The target, a YopX protein domain-containing protein, offers a site where exposed hydrophobic side chains lie among charged groups and open loop backbone. A binder has to cover the greasy parts without stranding polar groups that would otherwise bond to water.

Target sequence: MKPLVYKGLRKNLNRSEWVSSDEIKQSYSQIRLLSVENDTYAWVPIEDGTLCRGSEAKDNTGQRIYEKDHIEFDCKSIQDKPMVGEVYYSVDKYQWRCKAINQQDTPQHDAVLDFDLAFVLNNGKVKVIGNRLEGYEHE

Starting minibinder, 81 residues: MDFEKLSPKEQYKIFNEKFPEIVEKFKKSGNYAEVFNLLKDFIWGIIQGLDDDDDEDKKYKENLLKHLKELYKIYQELLKQ

Here is the predicted structure of the unmutated complex.
């Protein structure tokens, strides 16, 4: 059985820095991830609500794809232009998926395009370009 | 017969035969993204059932992906109307 991998935004850094680990613990309401800092291991606290589960999949640069990641994907079997989607795990379908978040010229009341993550990975190039939870300076 | 209980090759053959009718129904649907998503997942489901090591099934996969690309082009045209 493959170990679960997580990431979370380090506490008190304005959601600017991720830490990832397969080692997680919770003390009271605080989640911590085990990380290596200055050649030593430390339990790093993360911001509330920023724990993301990692999928088993990696993008074309070797980065693991996590919950709420924003991925750029080109799906050559569909179109030549890239789309951007947000990654999630579908409980109803028991699979990782991504939903489009930058559909140009799409009517507001129409449904968004939604893809099986395996389909996207098997039919084009994929690159992680961000995550929904990152603290943006302009927010 | 229940379509979901058919073999992947049978699913392919029925889908391929009905594809022109599916295209016409799609154009008249009015729910373009929703219907495209359903067709896309349906095609992907058939593709996942085909055997990667079988030469005939490889050709079926290629043709299904071609249909999917056509459906997406139609979807984009419908959005511009």
């Amino acid at each position: 059985m493959k170990p679960l991998v997580y990431k979370g935004l380090r506490k008190n850094l304005n959601r600017s820095e991720w830490v990832s680990s397969d080692e997680i613990k919770q003390s009271y309401s605080q989640i911590r991830l085990l990380s290596v800092e200055n050649d030593t291991y430390a339990w790093v606290p993360i911001e509330d609500g920023t724990l993301c589960r990692g999928s088993e999949a990696k993008d074309n640069t070797g980065q693991r794809i996590y919950e709420k990641d924003h991925i750029e994907f080109d799906c050559k079997s569909i179109q030549d232009k890239p789309m951007v989607g947000e990654v999630y795990y579908s409980v109803d379908k028991y699979q990782w998926r991504c939903k489009a978040i930058n559909q140009q010229d799409t009517p507001q009341h129409d449904a968004v395009l939604d893809f099986d993550l395996a389909f996207v990975l098997n039919n084009g190039k994929v690159k992680v370009i961000g995550n929904r939870l990152e603290g943006y300076e302009h927010e | 017969m229940d379509f979901e209980k058919l073999s992947p090759k049978e699913q392919y053959k029925i889908f391929n035969e009905k594809f022109p009718e599916i295209v016409e129904k799609f154009k008249k649907s009015g729910n373009y993204a929703e219907v495209f998503n359903l067709l896309k997942d349906f095609i992907w489901g058939i593709i996942q059932g085909l055997d990667d090591d079988d030469d005939e099934d490889k050709k079926y996969k290629e043709n299904l992906l071609k249909h999917l690309k056509e459906l997406y082009k139609i979807y984009q045209e419908l959005l511009k109307q």

All structures and changes in binding here come from computation, with nothing measured. Target residues are labelled as such, and all others are the binder's.

## Trial 1: N37Y and L65Y

N37 in helix 2 hydrogen-bonds to the backbone of target V112 and D114, while L65 in helix 3 touches target S77. With tyrosine at both, computed binding goes down sharply and no reliable pose emerges. Losing the amide's bonds is a plausible cause, though the edits are not separated.

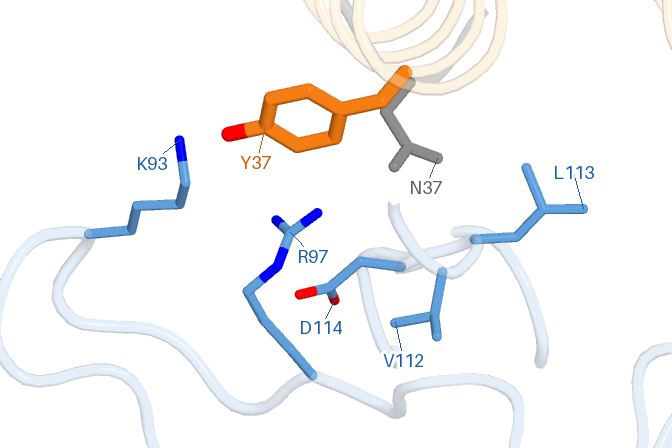
N37Y laid onto the earlier pose, with the old side chain gray, the new one orange and target residues, including V112 and D114, blue. Throughout, dashed lines are the polar contacts of just the one model drawn; only those that persist from model to model count as bonds in the text.

## Trial 2: L68N

L68 in helix 3 rests against target I78 and F119. Asparagine is predicted to destabilize the complex greatly, leaving its geometry uncertain. A polar amide probably cannot replace leucine's packing across that hydrophobic pair.

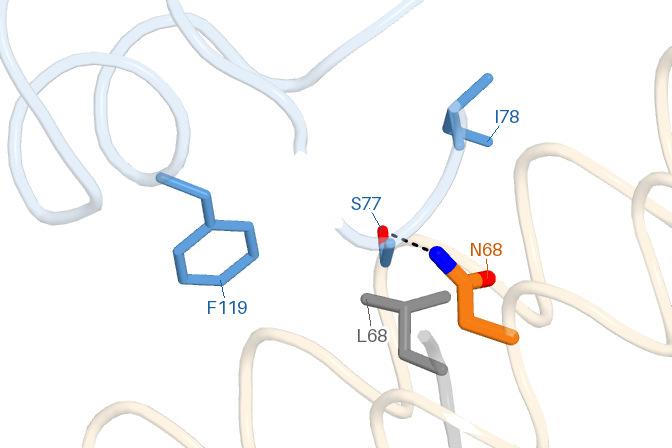
L68N with target S77, I78 and F119.

## Trial 3: Y32D and Y72N

Y32 in helix 2 grazes target D110. Y72 in helix 3 covers target I78 and Q79, hydrogen-bonding to the latter. The modelled interaction gets much weaker, with no dependable pose. Charge repulsion at 32 or the missing ring at 72 could be responsible.

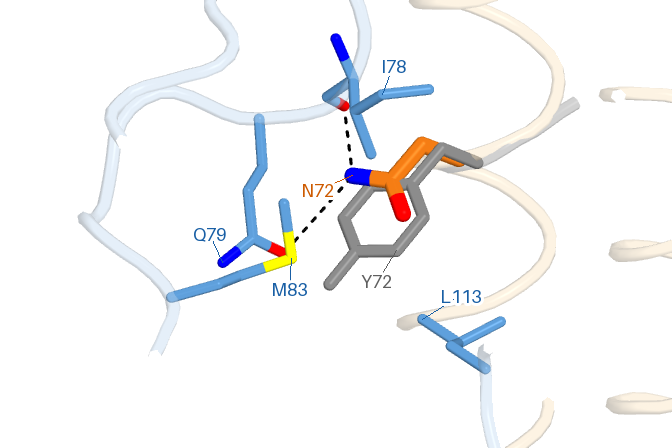
Y72N with target I78, Q79, M83 and L113.

## Trial 4: N31K

N31, in the loop before helix 2, only brushes target D110. With lysine, computed binding goes up, and N31K enters the working design. K31 makes equally little contact, so longer-range attraction to the carboxylate may be the benefit. Elsewhere, Y75 gains a hydrogen bond to target H109, E34 nears the like-charged target D110, and L79 loses its packing against target P107.

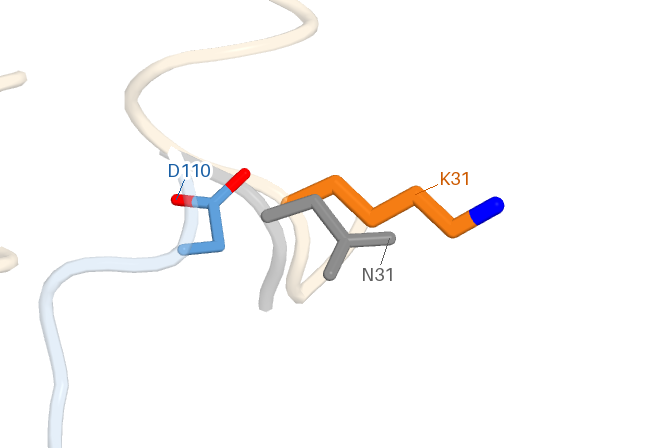
N31K with target D110.

## Trial 5: A33Q

A33 in helix 2 sits against target A111 and hydrogen-bonds through its backbone to target D110. The glutamine variant is predicted to bind far worse and cannot be placed reliably. This close approach may leave little room for a longer side chain.

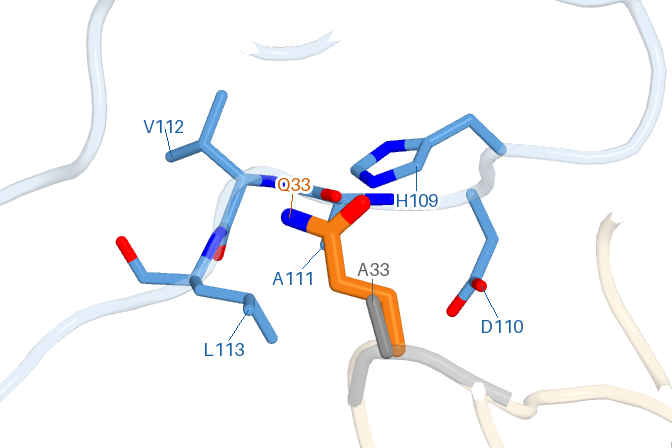
A33Q on the earlier pose, near target D110 and A111.

## Trial 6: F36S

F36 in helix 2 leans on target L113. Serine makes the modelled interaction much weaker, and the pose becomes uncertain. A small hydroxyl side chain presumably leaves the target leucine poorly covered.

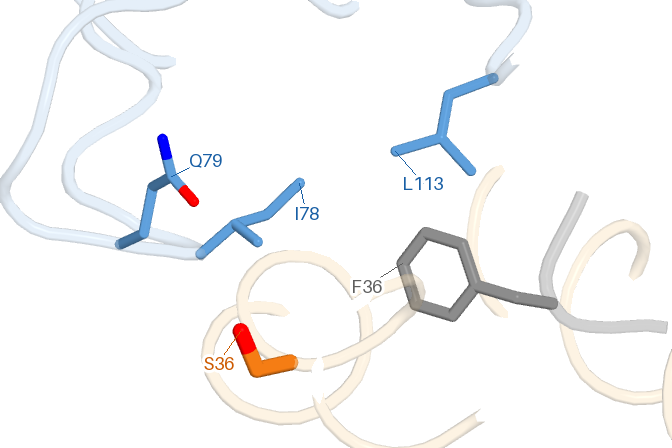
F36S on the earlier pose, near target I78, Q79 and L113.

## Trial 7: A33L

Leucine adds nonpolar bulk where A33 meets target A111. Computed binding drops steeply. L33 reaches target A111, V112 and L113, but the backbones of Y32 and E34 lose their hydrogen bonds to target D110. The extra packing seems to displace the start of the helix from that carboxylate.

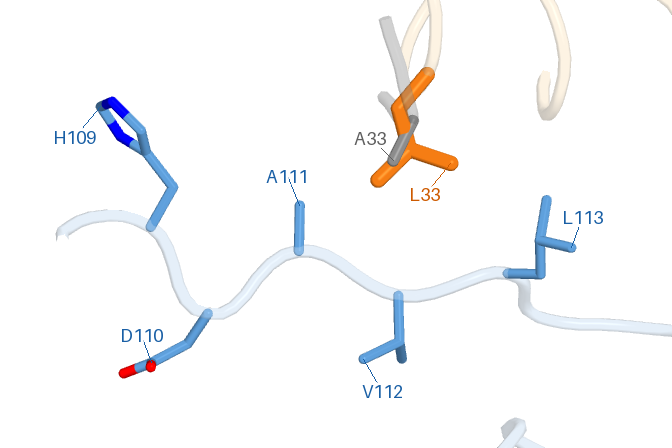
A33L with target D110, A111, V112 and L113.

## Trial 8: D41P

D41 in helix 2 forms a salt bridge with target R97. Proline is predicted to destabilize the complex severely, and no trustworthy pose results. It removes the charge and, lacking a backbone NH, may also distort the helix.

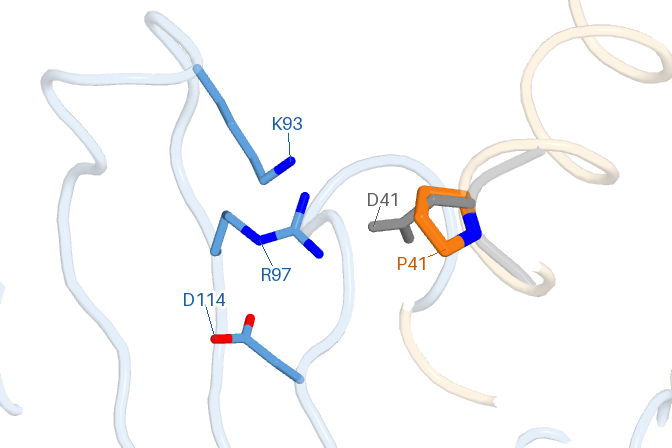
D41P on the earlier pose, near target K93 and R97.

## Trial 9: Y75W

Y75 in helix 3 touches target L113 and hydrogen-bonds to target H109. With tryptophan, the modelled interaction gets far weaker. W75 keeps the packing but loses the bond. Contacts appear elsewhere, including F36 with target I78, yet Y32 and E34 again lose their backbone bonds to target D110, suggesting that the larger ring shifts the binder.

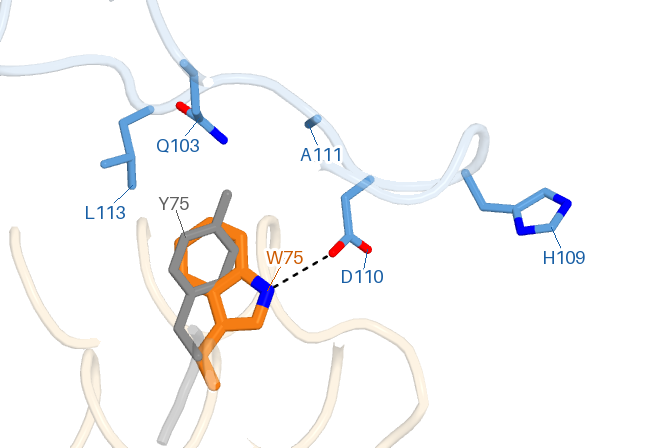
Y75W with target H109, D110 and L113.

## Trial 10: D41A

Alanine removes the carboxylate that D41 offers target R97. Computed binding goes down heavily, with no settled pose. Since alanine suits helices, the lost salt bridge is the simplest explanation for both this result and the proline one.

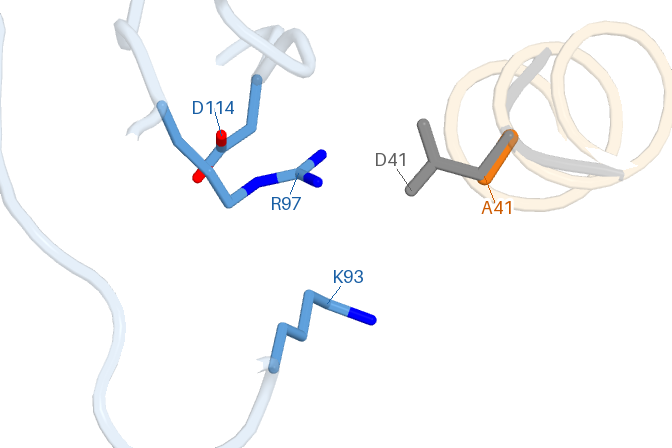
D41A on the earlier pose, near target K93 and R97.

## Trial 11: A33E

Glutamate replaces A33 beside target D110 and A111. The variant is predicted to bind much worse, and its placement is unclear. Repulsion may contribute, but size is what glutamate, glutamine and leucine have in common.

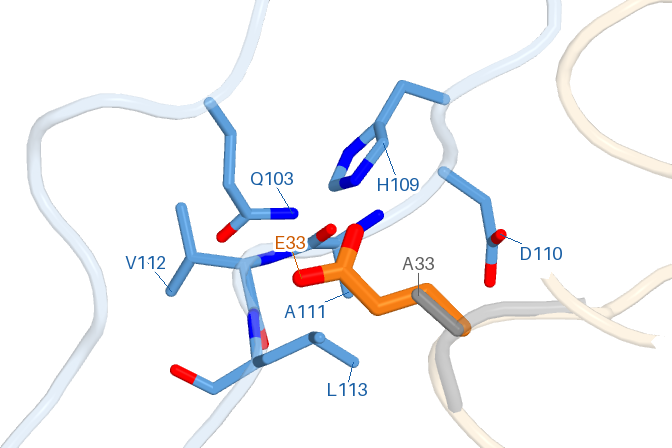
A33E on the earlier pose, near target D110 and A111.

## Trial 12: L65V and Y72R

On helix 3, L65 touches target S77, and Y72 lies over target I78 and Q79. Together the edits greatly weaken the modelled interaction, leaving no credible pose. Arginine may suit the partly hydrophobic patch poorly, and valine favors helices less than leucine does, but neither effect is isolated.

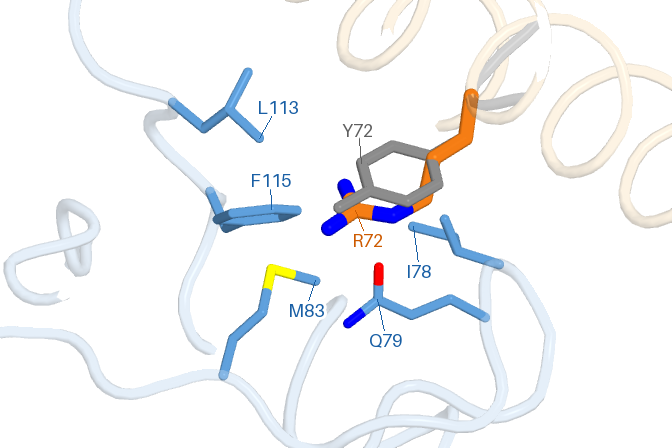
Y72R on the earlier pose, near target I78, Q79 and L113.

## Trial 13: K40H and Y72F

K40 in helix 2 touches target F115 and bonds to the backbone of target D114, but lies near the positive target R97. Y72 contacts target I78 and hydrogen-bonds to target Q79. The pair of edits is predicted to stabilize the complex, and both join N31K in the working design.

H40 nestles against target F115 and F119, and F72 against target I78, Q79 and L113. D41 gains a salt bridge to target K93, F36 reaches target F115, and L68 loses contact with target I78. Less repulsion and broader packing may outweigh the lost hydrogen bonds, though neither edit can be credited alone.

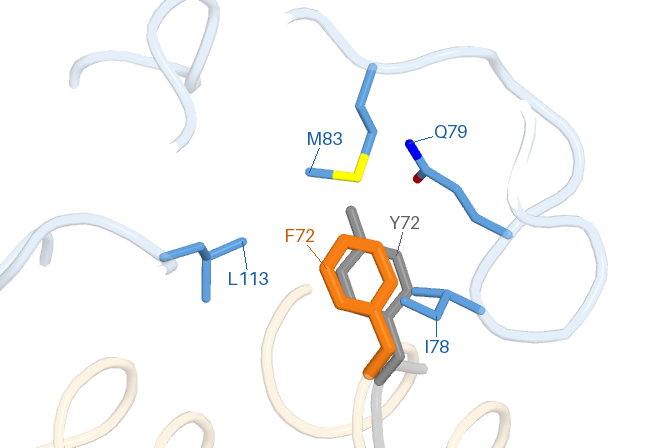
Y72F with target I78, Q79, M83 and L113.

## Trial 14: K69F

K69 in helix 3 forms a salt bridge with target D80 and meets target S77 through packing and a backbone hydrogen bond. Phenylalanine sends computed binding far down. F69 retains only the packing, and the lost polar contacts probably outweigh a new bond from H40 to the backbone of target D116.

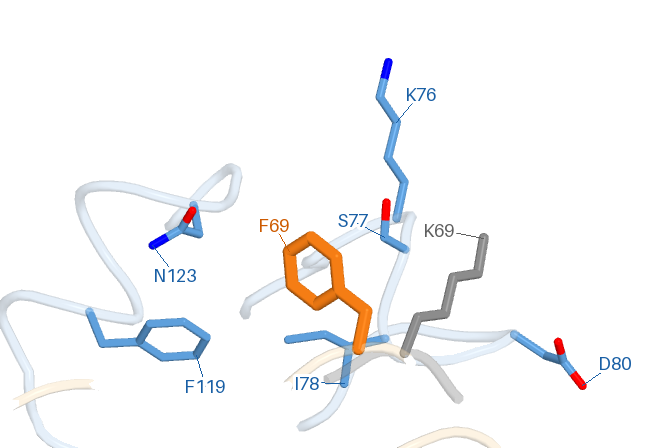
K69F with target K76, S77 and D80.

## Trial 15: L68N

In the working design, L68 now lies against only target F119. With asparagine, the modelled interaction gets stronger, and the edit is kept. N68 hydrogen-bonds to the backbone of target S77, L65 takes up contact with target F119, and K69 gains a bond to the backbone of target K76.

This reverses trial 2. Having already lost contact with target I78, the leucine is perhaps cheaper to trade for a hydrogen bond.

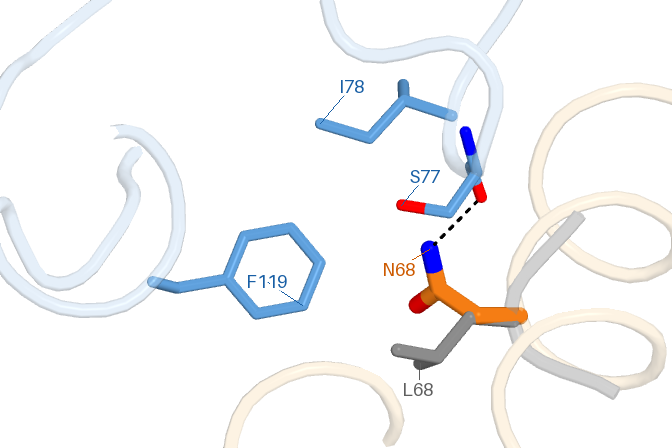
L68N with target S77, I78 and F119.

## Trial 16: G30T and N37Y

G30, in a loop, has no lasting target contact, while N37 bonds to the backbone of target V112 and D114. The variant is predicted to bind far worse and has no reliable pose. As in trial 1, suspicion falls on replacing the compact amide with a ring, although losing glycine's flexibility could also matter.

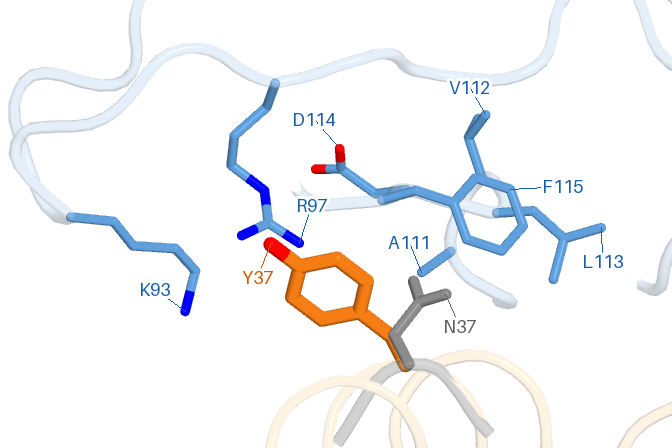
N37Y on the earlier pose, near target V112, L113 and D114.

## Trial 17: K69Y and L79V

K69 engages target K76, S77 and D80, while L79, late in helix 3, skims target Q104 to P107. Computed binding goes down, so the working design stands. Y69 keeps its contacts with target S77, loses target K76, and trades the salt bridge for a hydrogen bond to target D80. V79 touches target Q108, K73 pairs with target D80, and Q76 loses its bond to target Q79. The new contacts may only partly replace lysine's, but the valine's share is unknown.

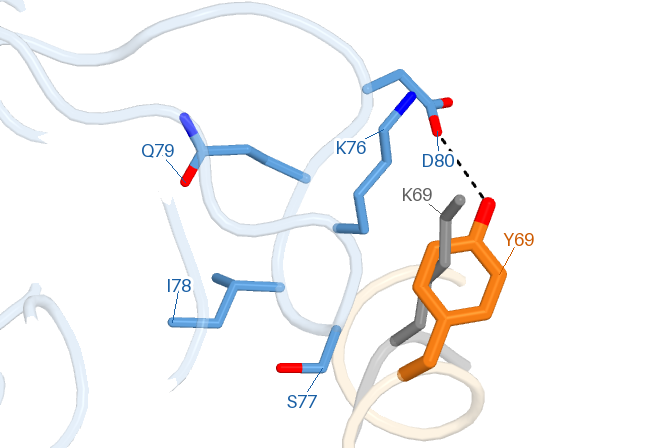
K69Y with target K76, S77 and D80.

## What the target wants

The best design overall carries N31K, K40H, L68N and Y72F, and is predicted to bind far better than the start.

Final sequence: MDFEKLSPKEQYKIFNEKFPEIVEKFKKSGKYAEVFNLLHDFIWGIIQGLDDDDDEDKKYKENLLKHNKELFKIYQELLKQ

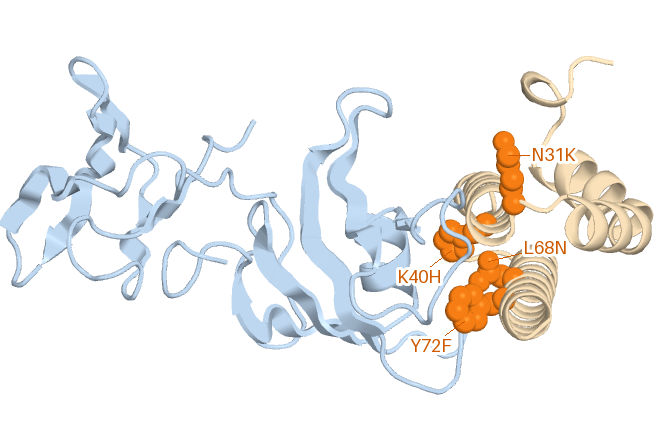
The final complex, with the target pale blue, the binder pale orange and side chains that differ from the start as orange spheres.

Along helix 2, the predictions favor a small A33, which lets the backbone of residues 32 to 34 bond to target D110. They favor a hydrophobic ring at 36 over target L113, probably an amide at 37 for the target backbone, and an acid at 41 facing target K93 and R97. Lysine is preferred to asparagine at 31. W44 covers target D116, A118 and F119, but no trial tests it.

Along helix 3, they favor lysine at 69 facing target D80, and tyrosine over tryptophan at 75. Phenylalanine at 72 is favored together with histidine at 40, and asparagine at 68 only once the other retained edits are present.

The predictions argue against added bulk at 33, aromatic replacements at 69, removing the charge at 41 and, less certainly, tyrosine at 37 or losing the ring at 72. Extra packing appears to help only while the hydrogen bonds to target D110 survive.